Tuning a minibinder for PrdX deacylase domain-containing protein 1

The target is PrdX deacylase domain-containing protein 1: MVNPCANKEDLLQVLQDLDIEYNNVDHPPVYTVEEALPHVSHLEGIFAKNLFLRDKKKKLWLFCAAHDADIKLNDLAKLVNAPGGLRFADESILFDTLGLTQGSVTIFGLVNDTKHDVKVILDSNLLDGTYGTIYFHPMVNSASTGISSKDLEVFLANTGHKPIVINIPK

The starting minibinder is: SNLTDDEAAELAEKLVASMSPKEAKAFAQYYVLYGPPPPFAGSEKARRVFFRLLNKNYGGPEGPFEDDDQ

Modelled complex:
Amino acid sequence: MVNPCANKEDLLQVLQDLDIEYNNVDHPPVYTVEEALPHVSHLEGIFAKNLFLRDKKKKLWLFCAAHDADIKLNDLAKLVNAPGGLRFADESILFDTLGLTQGSVTIFGLVNDTKHDVKVILDSNLLDGTYGTIYFHPMVNSASTGISSKDLEVFLANTGHKPIVINIPK
Amino acid sequence: SNLTDDEAAELAEKLVASMSPKEAKAFAQYYVLYGPPPPFAGSEKARRVFFRLLNKNYGGPEGPFEDDDQ
């Protein structure tokens, strides 16, 4: 299948077309947390982590939370009633579904889920103003693109993904 | 990388086996954000080693595919 959004430039154009204000920061790929911090420590906001998961019945899930959120997959599965638990989905499924590779998983990849096979789980802290700007990879792991909580909801409405919102204690 | 798939997998196994629980947690957090570090980026077998670490660290079933690929 042809992916509507194959690269950073395609994604940033989608954001522009939606009138989403974004802050894009290009950086080299990093190989440790210590290497990453100098590139981003001056930015206000939070980096999200995005877990692409599959349940026992082979349903696909994308879980987004602050990068430091601490939750176990079995607890997450109970919260969203995922049958048989959750585990990381195979990388070939990630590529075929979202056009992404491991290390570049992002909520923005949902633009490529034209079949709406992916269920979305969001930590309520990303939506309630706790962080202000939320940073995601723009289809590549050599950049980070920040948007507001309001615009995250605008983006998801555009892709047709209604998120399941859960609360992860801080 | 100059490593074969098997060489990279062996190195990945040794790396994971050498980690303390705190180091494994830090590596899992890194991996979710940035993916496999060099020299592992081109190795399918090494990525499978790291997927087992990810599932273990996050408290799910180990491996994303063994019971589900029937």

Every structure and binding outcome here comes from prediction, and none has been measured.

Problem: Binder L54, in helix 3, rests against target F88. What does L54K do?

Solution: Predicted binding is unchanged. Lysine keeps that contact and hydrogen bonds to target Q102, its long stem perhaps standing in for leucine. The parent sequence, meaning the best design so far, stays as it is.

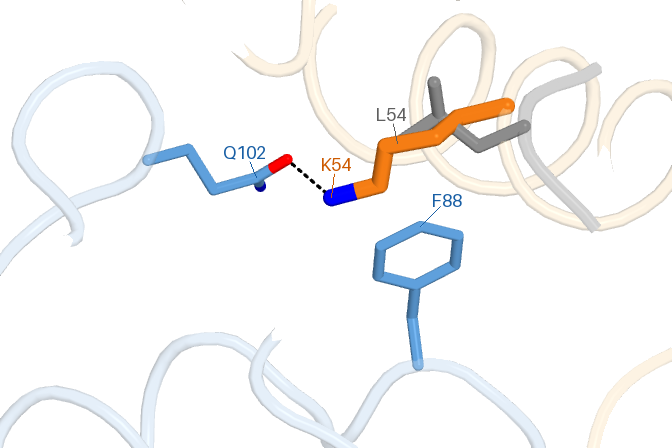
L54K beside target F88 and Q102, with the old side chain gray, the new one orange and the target blue. Only one of the repeated predictions is pictured each time, with dashes for its possible hydrogen bonds; the text goes by what most predictions agree on, which may be fewer bonds.

Problem: In helix 3, binder N55 hydrogen bonds to the backbone of target F88, while binder Y58 meets target L51, L73 and F88. What about N55Q with Y58I?

Solution: Predicted affinity holds steady, and neither edit is kept. Glutamine only grazes target F88, and isoleucine retains F88 alone. The thinner contacts do not explain this tolerance.

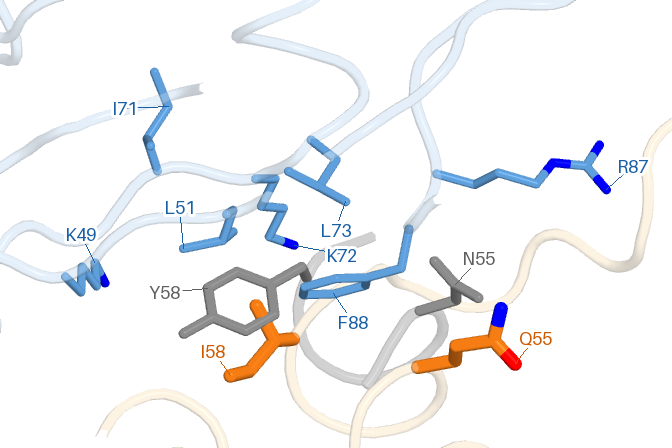
N55Q and Y58I near target L51, L73, R87 and F88.

Problem: Binder loop residue P36 skims target Q102, and binder Y58 shares a backbone hydrogen bond with target L73. How do P36I and Y58K fare?

Solution: Predicted binding is greatly reduced, with no reliable model of the complex. A charge among hydrophobic target residues may be costly, as may a looser loop, but the effects cannot be separated.

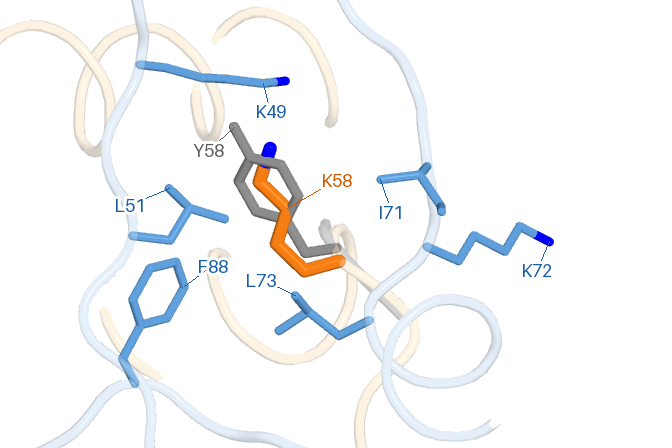
Y58K near target L51, L73 and F88.

Problem: Binder V32, in helix 2, touches target L51 and F88, and binder F51, in helix 3, touches target D90 and Q102. What follows from V32W with F51Y?

Solution: The pair is predicted to bind worse, and its placement is uncertain. Tryptophan may crowd the valine's space, though either edit could be responsible.

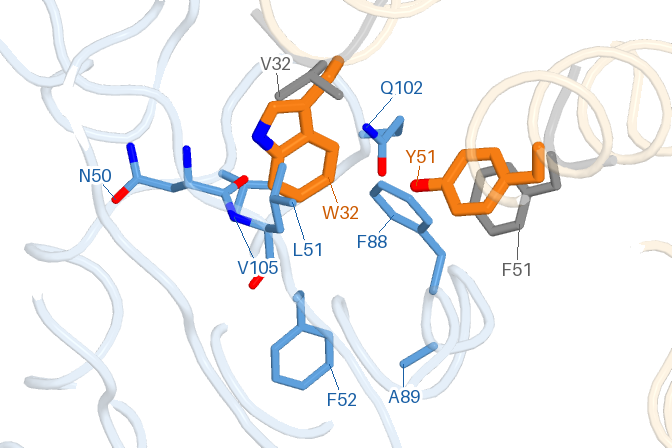
V32W and F51Y laid onto the parent's pose, near target L51, F88 and Q102.

Problem: Binder N55 offers its amide to the backbone of target F88. What happens with N55L?

Solution: Predicted affinity decreases sharply, and no convincing bound arrangement emerges. Since glutamine passes in the earlier pair without that hydrogen bond, the likelier trouble is a nonpolar group beside polar backbone.

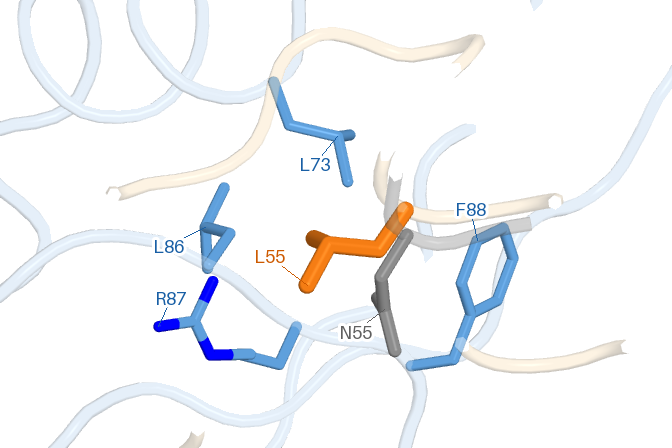
N55L near target L73, R87 and F88.

Problem: Binder Y30, in helix 2, lies along target V30, Y31 and T32 and hydrogen bonds to the V30 backbone. What if Y30F removes its hydroxyl?

Solution: Predicted binding is improved, and Y30F enters the parent sequence. The ring now meets target Y31, T32 and V33, suggesting that nonpolar packing is worth more here than the hydrogen bond. Elsewhere, binder R47 gains a salt bridge to target D90, and binder G59 gains a backbone hydrogen bond with target N74.

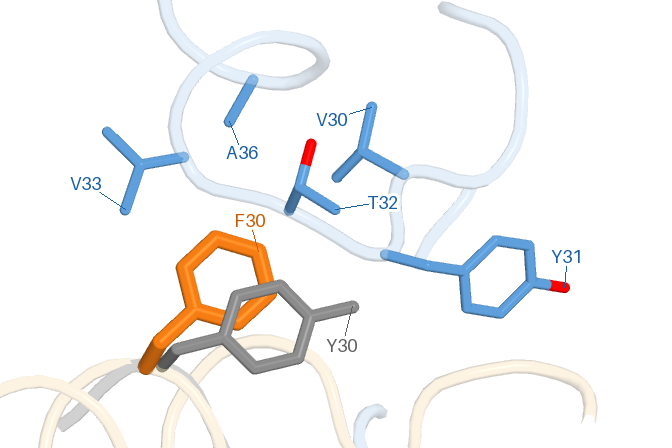
Y30F near target V30, Y31, T32 and V33.

Problem: Binder V32 and Y58 both press against target L51 and F88. What comes of V32R with Y58I?

Solution: The variant is predicted to bind far worse and cannot be placed reliably. Y58I is tolerated in an earlier pair, so suspicion falls on arginine's charge against this hydrophobic patch, although that edit is never tested alone.

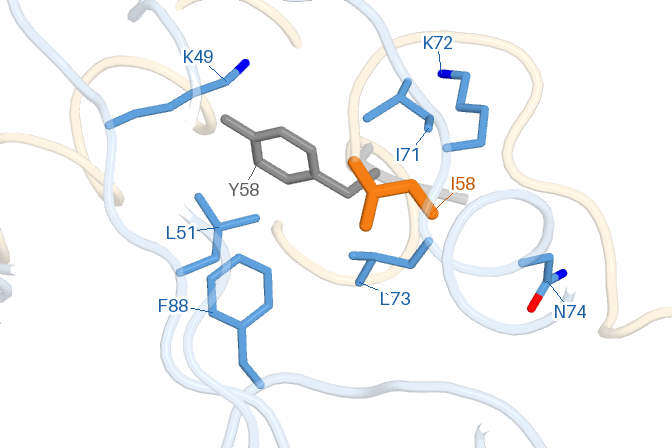
Y58I laid onto the parent's pose, near target L51, L73 and F88.

Problem: Binder F51 now contacts target F88 and Q102. How does F51R fare?

Solution: Predicted affinity increases, and the edit is carried forward. Arginine still lies against target F88 and forms a salt bridge with target D90, which binder R47 gives up. It probably suits this border between a hydrophobic ring and an acid by offering something to each.

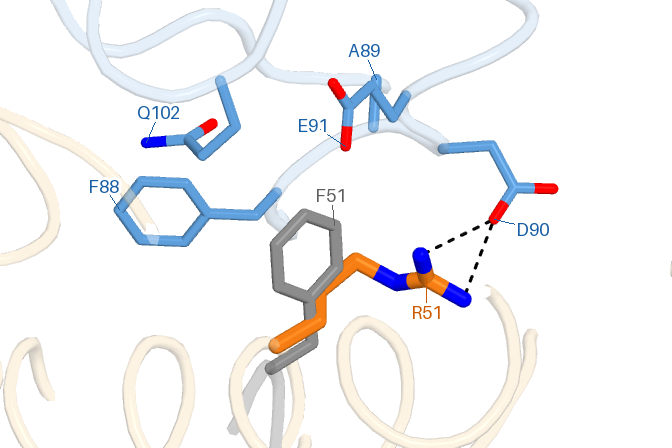
F51R near target F88, D90 and Q102.

Problem: Binder loop residue P37 brushes target Y31, while binder N55 meets target R87 and the F88 backbone. What do P37W and N55I do together?

Solution: Predicted binding is greatly reduced, leaving no trustworthy complex. The result echoes N55L, another nonpolar replacement, but the bulky tryptophan could also contribute.

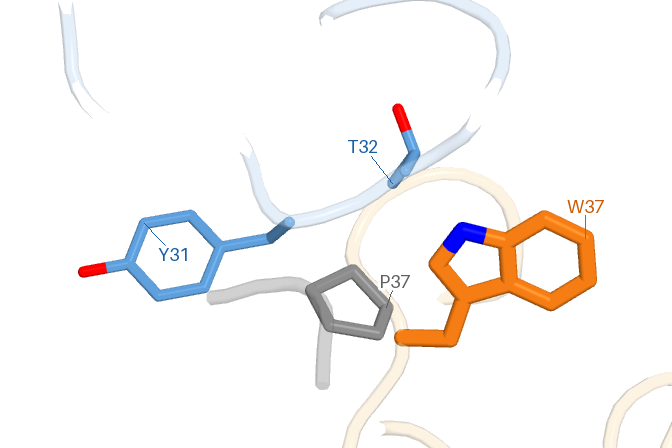
P37W near target Y31 and T32.

Problem: Binder E66, in the tail loop, has no lasting contact with the target. Does E66D matter?

Solution: Predicted binding is unchanged, as is the parent sequence. Aspartate keeps the charge and likewise finds no steady partner, which probably explains why.

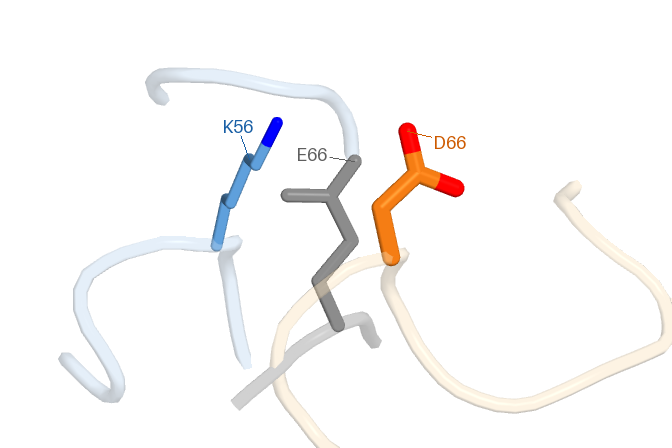
E66D near target K56.

Problem: Binder L54 leans on target F88. What is the effect of L54W?

Solution: Predicted affinity decreases steeply, and the binder has no clear placement. With leucine and lysine both accepted, the space seems to fit a slimmer chain but not a broad, rigid ring system.

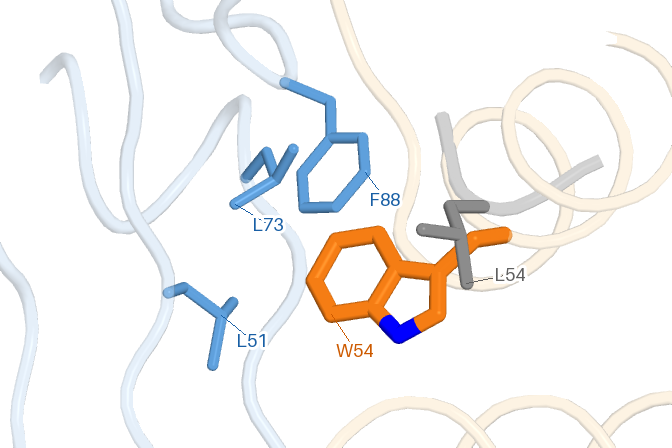
L54W near target L51, L73 and F88.

Problem: Binder R47, in helix 3, forms a salt bridge with target E91, and binder G59, just past that helix, hydrogen bonds through its backbone to target N74. What about R47N with G59Q?

Solution: This pair is predicted to bind worse. Asparagine makes a hydrogen bond to target E91 instead, while glutamine loses target N74 and only skims K72 and L73. Losing either the charge pair or glycine's backbone freedom could account for it.

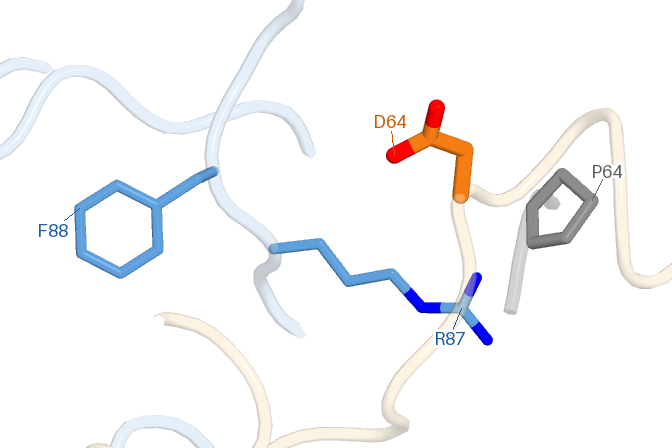
P64D near target R87 and F88.

That binder edit, P64D, is a separate step that comes just before R47N with G59Q, on the same parent sequence.

Problem: Binder P64, in the tail loop, hydrogen bonds through its backbone to target R87. What does P64D do?

Solution: Predicted affinity stays level, and the edit is not kept. Aspartate only grazes target R87, so the opposite charges apparently form no useful pair.

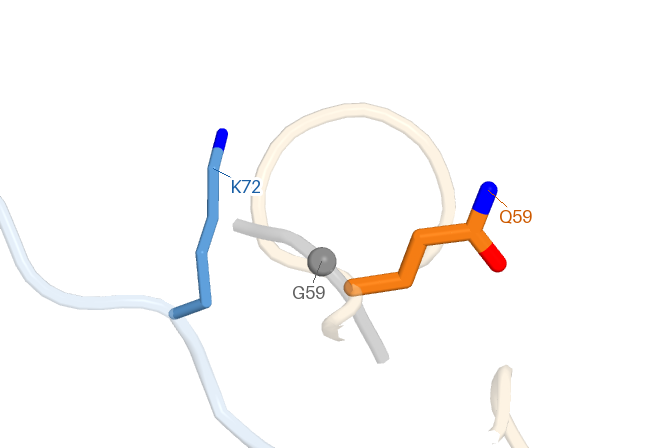
G59Q near target K72.

Problem: Binder Y58 sits against target L51, L73 and F88, and binder loop residue P61 against target R87. How do Y58V and P61Q fare?

Solution: Predicted binding is greatly reduced. Valine retains only target F88, while glutamine adds a hydrogen bond to target R87. Isoleucine sheds the same contacts in a tolerated pair, so valine's smaller size or the loss of proline's stiffness may matter.

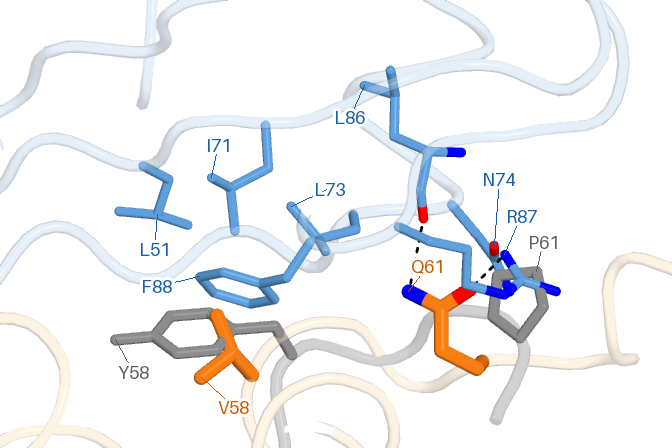
Y58V and P61Q near target L51, L73, R87 and F88.

Problem: Binder F65, in the tail loop, covers target R54, D55, K56 and R87. What happens with F65L?

Solution: Predicted binding is unchanged, and the parent sequence stands. Leucine touches only target R87, suggesting that phenylalanine's other contacts add little.

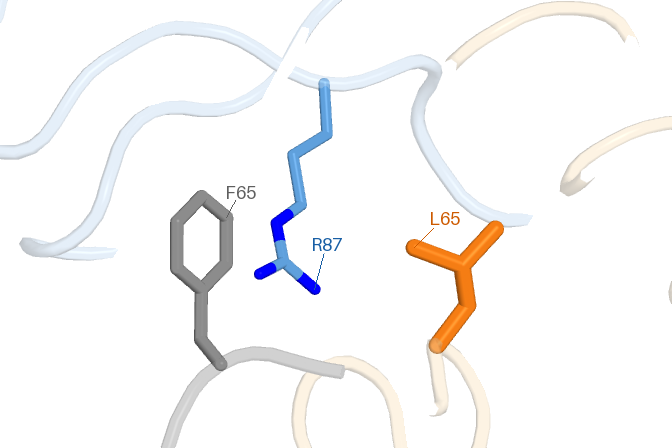
F65L near target R87, with the old binder laid onto the new pose.

Problem: Binder N57, in helix 3, hydrogen bonds through its backbone to target K72, and binder F65 meets target R54, D55, K56 and R87. What comes of N57M with F65W?

Solution: The pair is predicted to bind better, and both edits join the parent sequence. Methionine only brushes target K72, while tryptophan keeps the old ring's contacts and adds target G85 and L86. Wider coverage may anchor the tail, but neither edit is tested alone.

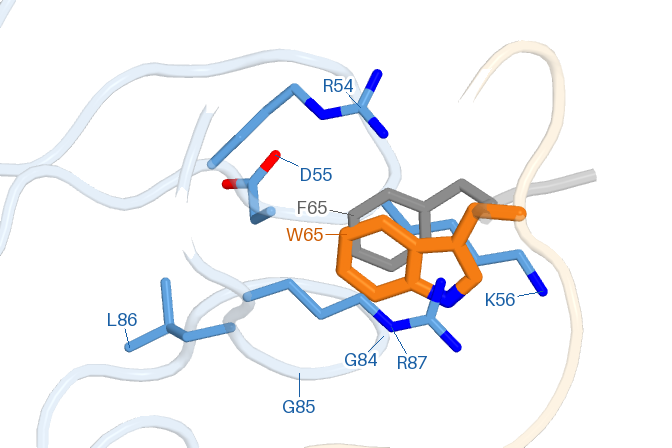
F65W near target R54, D55, K56, G85, L86 and R87.

Problem: Binder N55 still touches target R87 and hydrogen bonds to the F88 backbone. What does N55D change?

Solution: Predicted affinity is about the same, so asparagine stays. Aspartate preserves both interactions, consistent with a preference for polar side chains here.

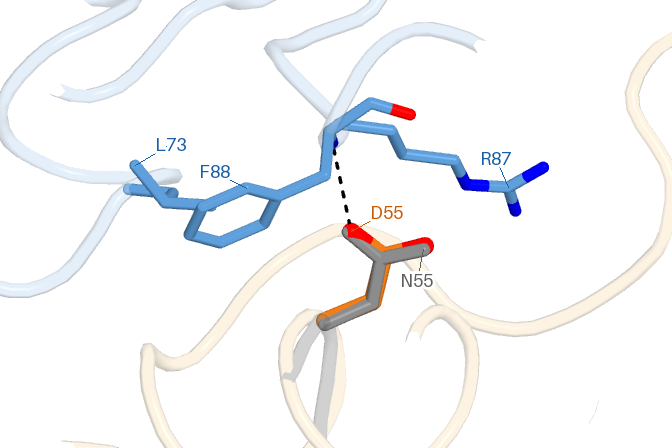
N55D near target L73, R87 and F88.

Problem: Binder E44, in helix 3, lies near the like charge of target D90. What does E44R do?

Solution: Predicted binding is unchanged, and the edit is left out. Arginine scarcely reaches target D90, so the position may be too peripheral for its charge to count.

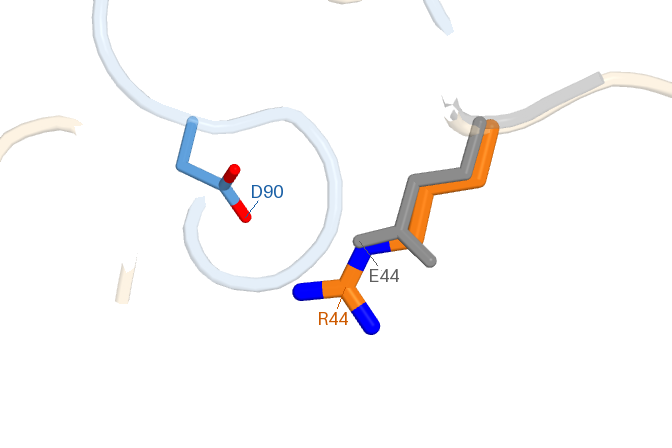
E44R near target D90.

The best design carries Y30F, F51R, N57M and F65W and is predicted to bind far better than the start: SNLTDDEAAELAEKLVASMSPKEAKAFAQFYVLYGPPPPFAGSEKARRVFRRLLNKMYGGPEGPWEDDDQ

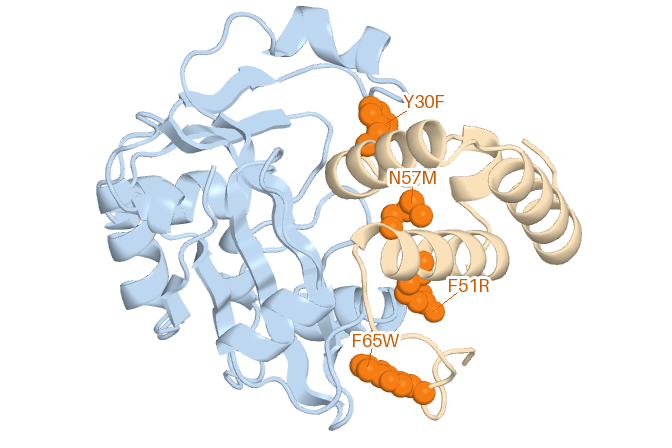
The final complex, with the target pale blue, the binder pale orange and side chains that differ from the start as orange spheres.

The predictions favor a binder that surrounds target F88 with V32, L54 and Y58, and keeps a polar residue at binder position 55 beside the target backbone. They favor phenylalanine at binder position 30 against target V30 through V33, with binder L33 and Y34, never varied, holding target H137 and N141. Binder R51 and R47 pair with target D90 and E91. In the tail, the favored design has G59 against target N74 and a broad W65, introduced alongside M57, across target R54 to K56 and G85 to R87.

On the binder, the predictions argue against tryptophan at 54 and branched hydrophobic residues at 55. With less certainty, because the edits come in pairs, they also discourage bulk or charge at 32, lysine or valine at 58, and replacing R47, G59 or the prolines at 36, 37 and 61.